# Comparing antibody variants against a DUF411 domain-containing protein

The target is a DUF411 domain-containing protein, whose residues carry no prefix here: MKKTLLLLSMLSLADAEDLKMQIYKPVTSSCPASWVSDVELTIAKPEITSLTDVKSLKSSIGIPRELYSCNTSILGDYVFEGNVPPAAIKKFMNEKPAGAIGLSLPASQNDEAVKKVYIMYGDKTYKLYGTY

The starting antibody Fv, with its heavy (H:) and light (L:) chains each numbered sequentially, is: VH: QVQLVQSGAEVKKPGASVKVSCKASGYTFTRFYLHWVRQAPGQGLEWMGYINPYSGDTKYAQNFQDRVTMTRDTSISTAYMELSRLRSDDTAVYYCARALPNEALANILLYWGQGTTVTVSS VL: DIVMSQSPSSLSASVGDRVTITCKSSQSLLDSDLGVNLLAWYQQKPGKSPKLLIYWASIHASGVPDRFSGSGSGTDFTLTISSLQPEDFATYYCQQSYSGVTFGQGTKLEIK

Backbone model:
């Protein structure tokens, strides 16, 4: 058990580039702090950077405009747009679906009781990933 | 785990060409720009150019524009840098390096190959 | 072309010291759309590949210790190591990413 746990810990640390979730948000907005706490507890150390114009960043990353949200986050090579549920992040990071660049919980979902999460691809196509 | 593994050391004579390979693994090869940077003995880092592995489009530093060719083979996730008309001052370690995930700043180099020593001697 | 000048060229320091390295560009590196300066810092140990420390002047790459910090704007930039550790003795390079890529000439940090 300890040897297996150490091996898994070393594998996670061997992917040290993925130990931090880099969160970009607009300077004029405060995205929900509870999601940042959930990320820290279950995913990775968060680091928040405020940008003057997050829209140009989203466009350059290739996030489809209809999937935009408040904040844009990077974990390893993958993009998480908005406050994507940690369970979805974990599932995605275990799967690493071919051609995918990440997930979005779009701003259009903010008022929904059941959240629709979308998977995004490098060609700017997307589809429903799951509900949460 | 992202890895960039380069071909082995080369010894060349002036006037020859050298072709260095950089095999990528642990990520989707066509998603990120690959750069080439060299370092002469005891000297600093010198940028040579980049390739977009998706399109094959390149940009070369002006100093190398007429002598360098960057290519890739997406079927084996491998990038190549060929430098022609070698001179003794081309003796250096040649690195491939992969950009950050943020395409907006594709000129920031996150993952580096181990380097390939090229020695040009008469 | 954007010229990058580092200062000092070399530096001797002891473990625990606070170290400051400066970098100046021949033109502003501010991306007015993003509101960030397009400058990066790298660490290179002898016989090893460079390692990215800082990008956009102040943002840490993953796994970079908190003792490293970057600051500055426009044309003047600083890398600070707040409490020098034995593993920090290396050569440090700044790099502009505003127009192509240009590296500074490097700053060699040696043990005193």
């Amino acid at each position: 058990m300890k040897k297996t746990l150490l091996l898994l810990s070393m594998l996670s640390l061997a992917d040290a580039e993925d130990l931090k979730m880099q969160i970009y948000k607009p300077v004029t907005s405060s995205c929900p702090a509870s999601w940042v706490s959930d990320v820290e507890l279950t995913i990775a150390k968060p680091e928040i950077t405020s940008l003057t114009d997050v829209k140009s960043l989203k466009s350059s990353i290739g996030i489809p405009r209809e999937l935009y949200s408040c904040n844009t986050s990077i974990l390893g090579d993958y993009v998480f747009e908005g406050n994507v549920p940690p369970a979805a992040i974990k599932k995605f990071m275990n799967e690493k679906p071919a051609g995918a660049i990440g997930l979005s919980l779009p701003a259009s979902q903010n008022d929904e009781a059941v959240k629709k999460v979308y998977i995004m691809y490098g060609d700017k196509t997307y589809k429903l990933y799951g509900t949460y | 785990q992202v890895q960039l593994v380069q071909s082995g050391a080369e010894v060349k004579k002036p006037g020859a060409s050298v072709k260095v390979s950089c095999k990528a693994s642990g990520y989707t090869f066509t998603r990120f720009y690959l750069h080439w940077v060299r370092q002469a003995p005891g000297q600093g880092l010198e940028w040579m150019g980049y390739i977009n592995p998706y399109s094959g489009d390149t940009k070369y530093a002006q100093n190398f524009q007429d002598r360098v060719t960057m290519t890739r083979d997406t079927s084996i996730s491998t990038a190549y840098m060929e430098l022609s008309r070698l001179r003794s001052d081309d003796t250096a370690v040649y690195y491939c390096a992969r950009a950050l995930p943020n395409e907006a700043l594709a000129n920031i180099l996150l993952y580096w190959g181990q380097g390939t020593t090229v020695t040009v001697s008469s | 072309d954007i010229v990058m000048s580092q200062s000092p060229s070399s530096l001797s320091a002891s473990v625990g010291d606070r170290v400051t390295i400066t970098c100046k560009s021949s033109q502003s590196l501010l991306d007015s759309d993003l509101g960030v300066n397009l400058l990066a810092w790298y660490q290179q140990k002898p016989g090893k590949s460079p390692k990215l420390l800082i990008y956009w002047a102040s943002i840490h790459a993953s796994g970079v210790p908190d003792r490293f910090s970057g600051s500055g704007s426009g044309t003047d930039f600083t890398l600070t190591i707040s409490s020098l550790q034995p593993e920090d003795f290396a050569t440090y390079y700044c790099q502009q990413s505003y127009s192509g890529v240009t590296f500074g000439q490097g700053t060699k940090l040696e043990i005193k």

All structures and effects on binding described here are computed predictions, not laboratory measurements.

## H:A104V

What happens when H:A104V puts a larger, branched side chain into CDR-H3? The modelled interaction stays about the same. Alanine only grazes S60 on a target helix, and valine reaches L57 as well but settles against neither. The starting design remains the reference, the best design so far, on which each new variant is built and against which it is judged.

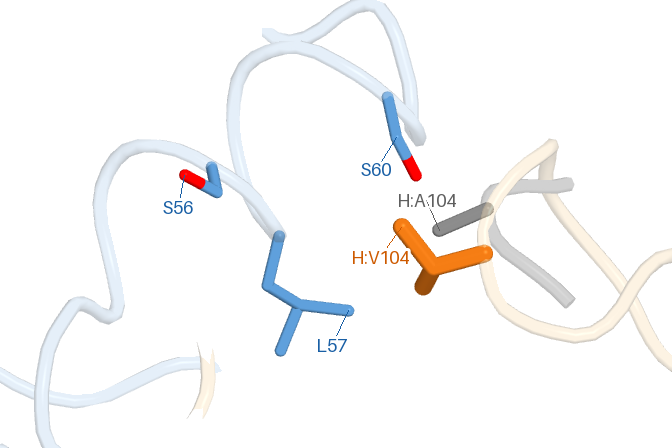
H:A104V beside S56, L57 and S60, with the old side chain gray, the new one orange and target residues blue. Here and below, any dashes link polar atoms that lie close in one sampled model; the description keeps to bonds found in a majority of the models.

## H:N102Y

How does an aromatic ring fare in the same loop, through H:N102Y? By the score, this variant is about level with the reference, which stays in place.

Asparagine brushes I61 and I74, whereas tyrosine packs against both and hydrogen-bonds to the backbone of D77 and V79. Nearby, the H:A104 backbone gains a hydrogen bond to S60, while H:P101 loses its packing against D77. A richer set of contacts need not add up to a better prediction.

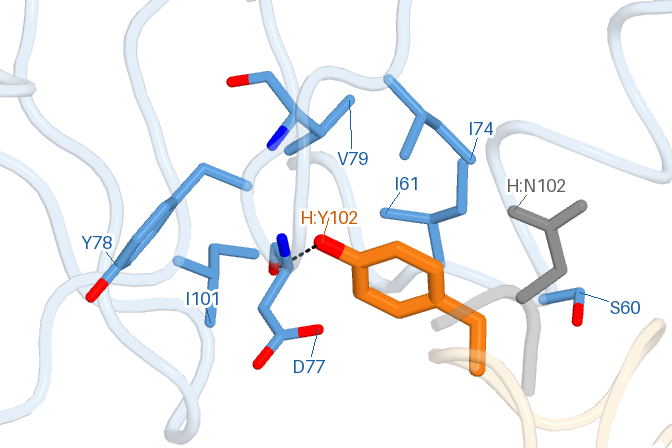
H:N102Y with target residues including I61, I74, D77 and V79.

## H:R31S and L:S62D

What follows from pairing H:R31S in CDR-H1 with L:S62D in CDR-L2? The modelled interaction gets weaker, and neither edit is kept.

H:R31 hydrogen-bonds to the D77 backbone and lies against I101, but the short serine makes no lasting contact. On the light chain, aspartate replaces faint contacts with E17, D18 and K20 by packing against L19 and a hydrogen bond to the K20 backbone. Losing arginine's reach is a plausible cost, although the pair does not isolate either edit.

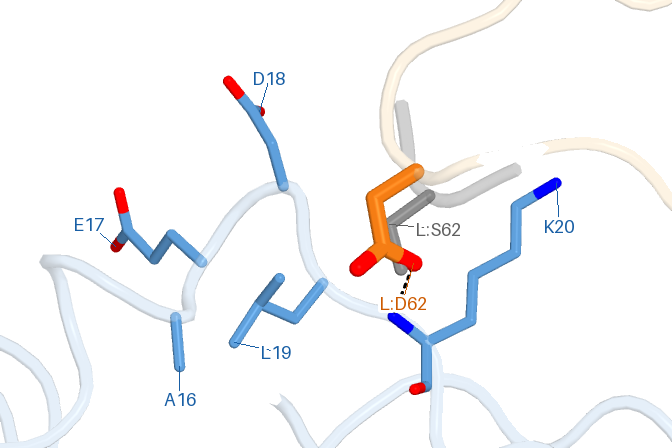
L:S62D beside the target stretch from A16 to K20.

## H:F32I and L:D33H

Suppose CDR-H1 receives H:F32I and CDR-L1 receives L:D33H: which way does the balance tip? This variant is inferior by the score, so the reference stands.

Phenylalanine's broad ring rests against D77, which isoleucine hardly reaches. Histidine hydrogen-bonds to D53 and S56 and packs against S56, where aspartate only skims T52, D53 and S56. The lost aromatic packing may outweigh these additions, but histidine could carry a cost of its own.

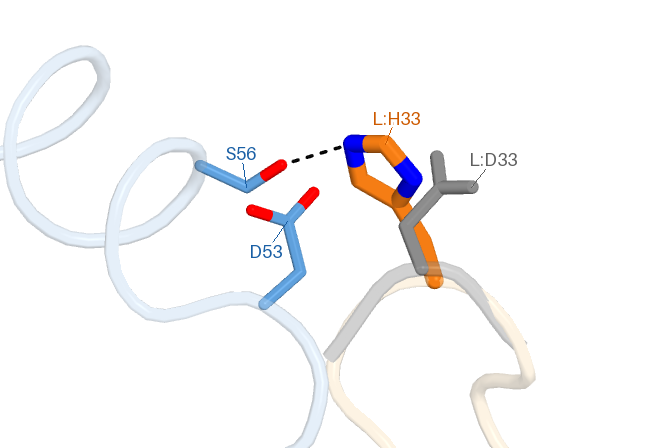
L:D33H with target residues D53 and S56.

## L:S62P

What does proline do in CDR-L2, with L:S62P alone? It weakens the modelled interaction and is set aside.

Serine's glancing contacts with E17, D18 and K20 shrink to a touch on D18, and the L:H60 backbone loses its hydrogen bond to K20. Proline restricts backbone geometry and has neither a hydroxyl nor an amide hydrogen to donate, so it may fit poorly beside this polar stretch.

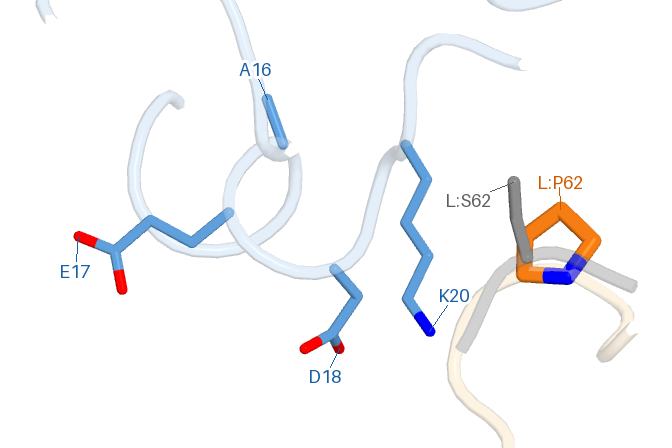
L:S62P near target residues A16, E17, D18 and K20.

## H:N102G

And if H:N102G removes a CDR-H3 side chain altogether? The modelled interaction gets stronger, and this variant becomes the reference.

Glycine itself only brushes S60 and I61, much as asparagine brushes I61 and I74. Its neighbours change more: H:E103 forms a backbone-to-backbone hydrogen bond with S60, and the H:A104 backbone also bonds to S60. Meanwhile H:P101 stops packing against D77, and the L:H60 backbone switches partners from K20 to Q22. Glycine allows backbone angles that other residues resist, which may let the loop settle against the helix.

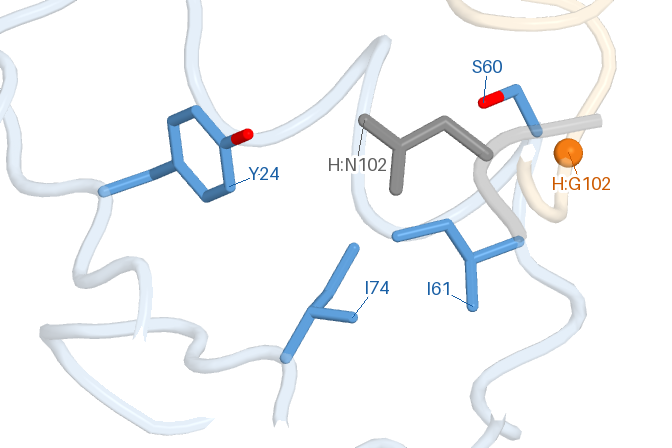
H:N102G with target residues Y24, S60, I61 and I74.

## H:Y111H and L:D31N

What should we expect from H:Y111H in CDR-H3 together with L:D31N in CDR-L1? The pair is superior by the score, and both edits pass into the reference.

The contacts do not explain this result. Tyrosine's marginal touch on D77 disappears with histidine, neither residue at L:31 holds a steady target contact, and L:H60 loses its backbone hydrogen bond to Q22. An effect on charge or loop shape is possible, but neither edit can be credited separately.

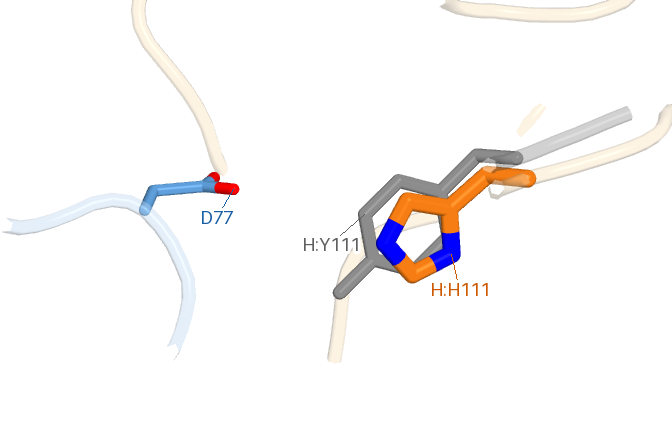
H:Y111H shown with target residue D77.

## L:G35S

How does CDR-L1 respond when L:G35S adds a small polar side chain? The modelled interaction weakens, so glycine stays.

Serine makes a hydrogen bond to T52, which glycine merely grazes. However, two backbone-to-backbone hydrogen bonds present in the reference disappear: L:D33 with D53, and L:L34 with T52. The new side chain seems to disturb a main-chain pairing worth more than the bond it brings.

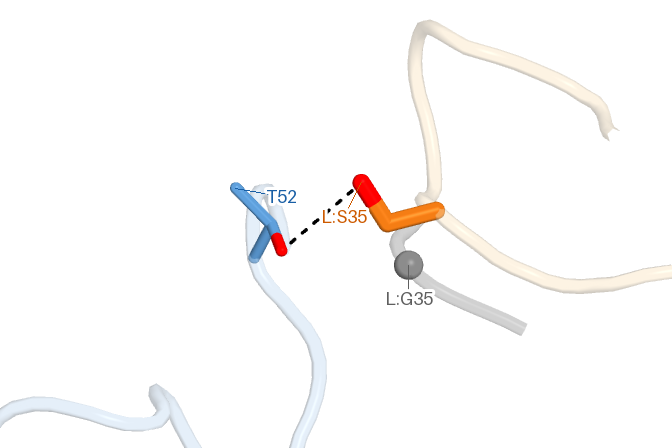
L:G35S next to target residue T52.

## L:G35H

Does a ring at that position, from L:G35H, give the same answer or a different one? This variant is also inferior by the score and is dropped.

Histidine packs against T52, and the same two backbone bonds are lost. When two quite different side chains exact the same price, the likely inference is that the loop needs glycine's small size or flexibility to align with T52 and D53.

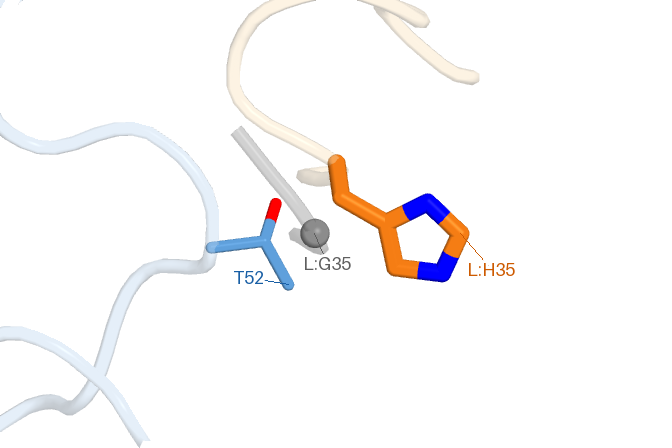
L:G35H next to target residue T52.

## H:R31W

What comes of exchanging a long, charged CDR-H1 side chain for a large aromatic one, H:R31W? A weaker modelled interaction results, and arginine is retained.

Tryptophan keeps the packing against I101, adds I61 and V79, and hydrogen-bonds to the I61 backbone. It gives up arginine's bond to the D77 backbone. The earlier serine variant lacks that bond too, suggesting that the bond, or a positive charge near acidic D77, matters more here than extra hydrophobic surface.

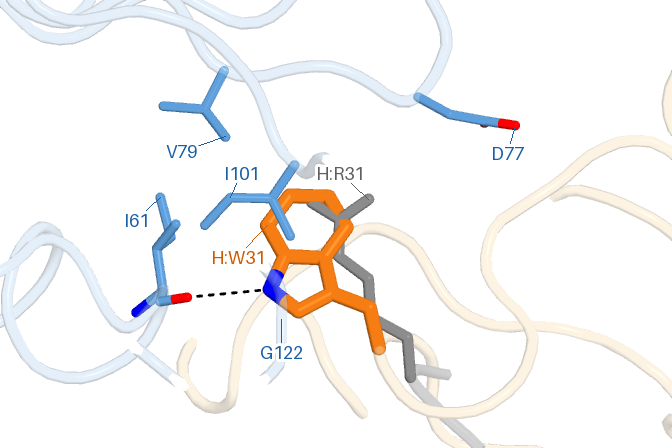
H:R31W among target residues I61, D77, V79, I101 and G122.

## L:I59K

Where does the design land when L:I59K introduces a charge into CDR-L2? The modelled interaction becomes far weaker, and the reference is unchanged.

Isoleucine lies against Q22 and T49 on the target's strands. Lysine still packs against T49 and hydrogen-bonds to it, but no longer packs against Q22. Elsewhere, L:Y55 gains a hydrogen bond to Q22, and L:S62 loses one to the K20 backbone. This site probably suits a compact nonpolar group, since partly shielding a charge from water can cost more than a hydrogen bond repays.

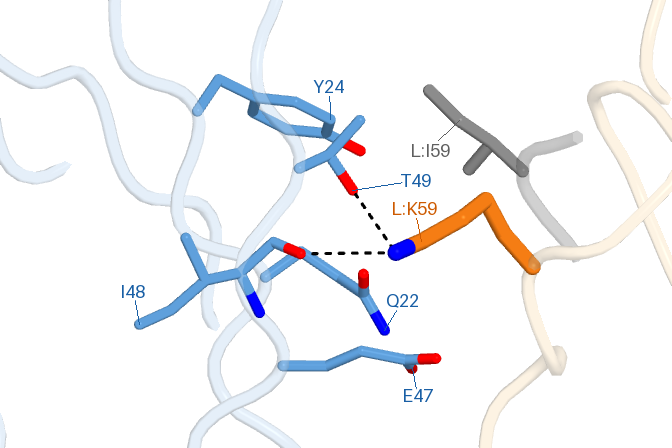
L:I59K with target residues Q22, Y24, E47, I48 and T49.

## H:G102I and H:A104L

What if H:G102I and H:A104L add hydrophobic bulk to CDR-H3 together? By the score the combination is inferior, and it is not carried forward.

Both positions go from light touches to real packing: isoleucine against L57, I61 and I74, and leucine against L57 and S60, with a backbone hydrogen bond to S60. H:P101 regains its packing against D77, while H:E103 loses its backbone pairing with S60. Crowding or the loss of glycine's freedom might offset the added contacts, but the two edits cannot be separated.

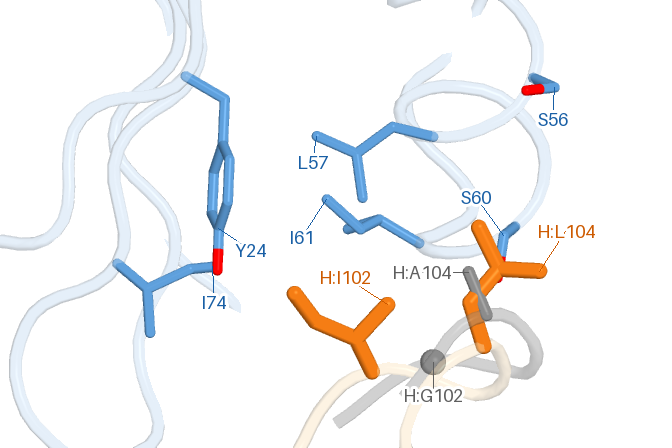
H:G102I and H:A104L with target residues including L57, S60, I61 and I74.

## H:A104V on the current reference

How does H:A104V fare on the reference as it now stands? This time the modelled interaction gets stronger, and the edit is kept.

Valine packs against L57 and S60, which alanine only skims, and neighbouring H:L105 comes to rest on L57. The H:E103 backbone bond to S60 is lost here too, so that bond is evidently dispensable. The same edit makes little difference in the starting design. H:G102 may now position the loop so that valine can reach the helix, although the two backgrounds also differ at H:111 and L:31.

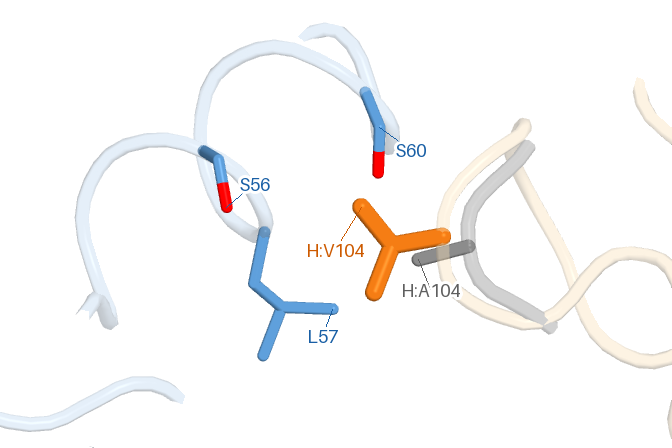
H:A104V beside target residues S56, L57 and S60.

## L:S62L

What is the effect of a nonpolar side chain in CDR-L2, through L:S62L? The variant is inferior by the score, so serine remains.

In this reference, serine hydrogen-bonds to the backbone of both D18 and K20. Leucine trades those bonds for packing against L19, and the L:H60 backbone bond to K20 goes as well. Taken with the proline variant and, less cleanly, the aspartate one, this suggests that a small hydroxyl suits the exposed target backbone.

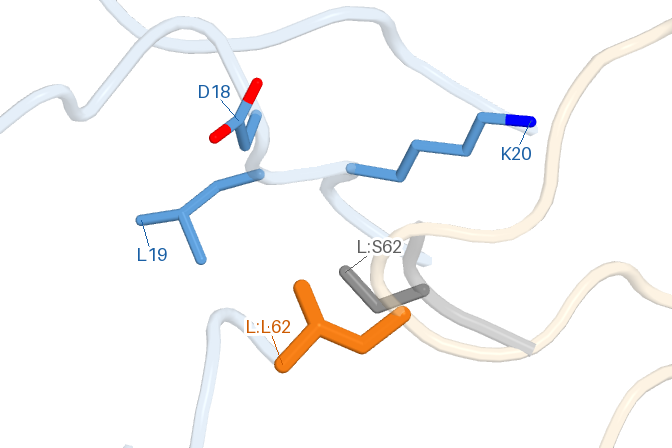
L:S62L beside target residues D18, L19 and K20.

## The resulting design

The best design overall carries H:N102G, H:A104V, H:Y111H and L:D31N, and its modelled interaction is far stronger than that of the start.

Its sequence is: VH: QVQLVQSGAEVKKPGASVKVSCKASGYTFTRFYLHWVRQAPGQGLEWMGYINPYSGDTKYAQNFQDRVTMTRDTSISTAYMELSRLRSDDTAVYYCARALPGEVLANILLHWGQGTTVTVSS VL: DIVMSQSPSSLSASVGDRVTITCKSSQSLLNSDLGVNLLAWYQQKPGKSPKLLIYWASIHASGVPDRFSGSGSGTDFTLTISSLQPEDFATYYCQQSYSGVTFGQGTKLEIK

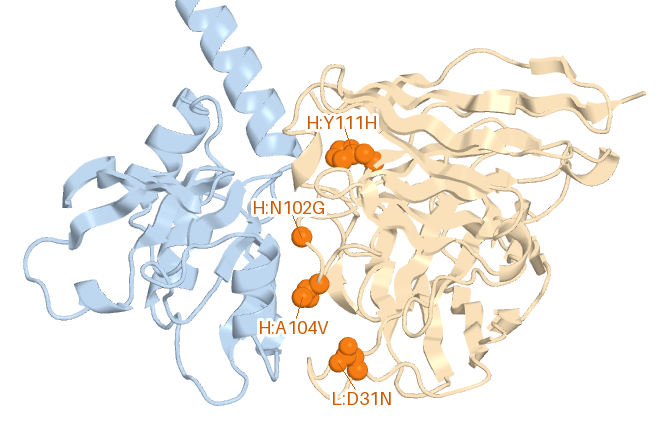
The whole final complex, with the target pale blue, the binder pale orange and side chains that differ from the start as orange spheres.

## What does this target want from a binder?

Around D77, the predictions favor long, positive side chains and an aromatic ring. H:R98 forms a salt bridge to it, H:R31 bonds to its backbone while lying against I101, and H:F32 supplies packing. In CDR-H3, they favor H:P101 against I74, flexible glycine at H:102, and hydrophobic H:V104 and H:L105 against the helix bearing L57 and S60.

Across the target's strands, the preferred residues are aromatic or nonpolar: L:Y55 hydrogen-bonds to Y24, L:W56 covers Y24 and L51, and L:I59 meets Q22 and T49. Polar contacts complete the site. The L:D33 and L:L34 backbones pair with D53 and T52, apparently helped by L:G35. The L:H60 backbone bonds to K20 and E47, small L:S62 reaches the D18 and K20 backbone, and L:D66 forms a salt bridge with K45.

The predictions argue most strongly against lysine at L:59. They also disfavor side chains at L:35, proline or leucine at L:62, tryptophan at H:31, and bulk at H:102 and H:104 together. Added packing is favored where the loop can accommodate it, and it is often a poor trade for an existing bond to the target's backbone.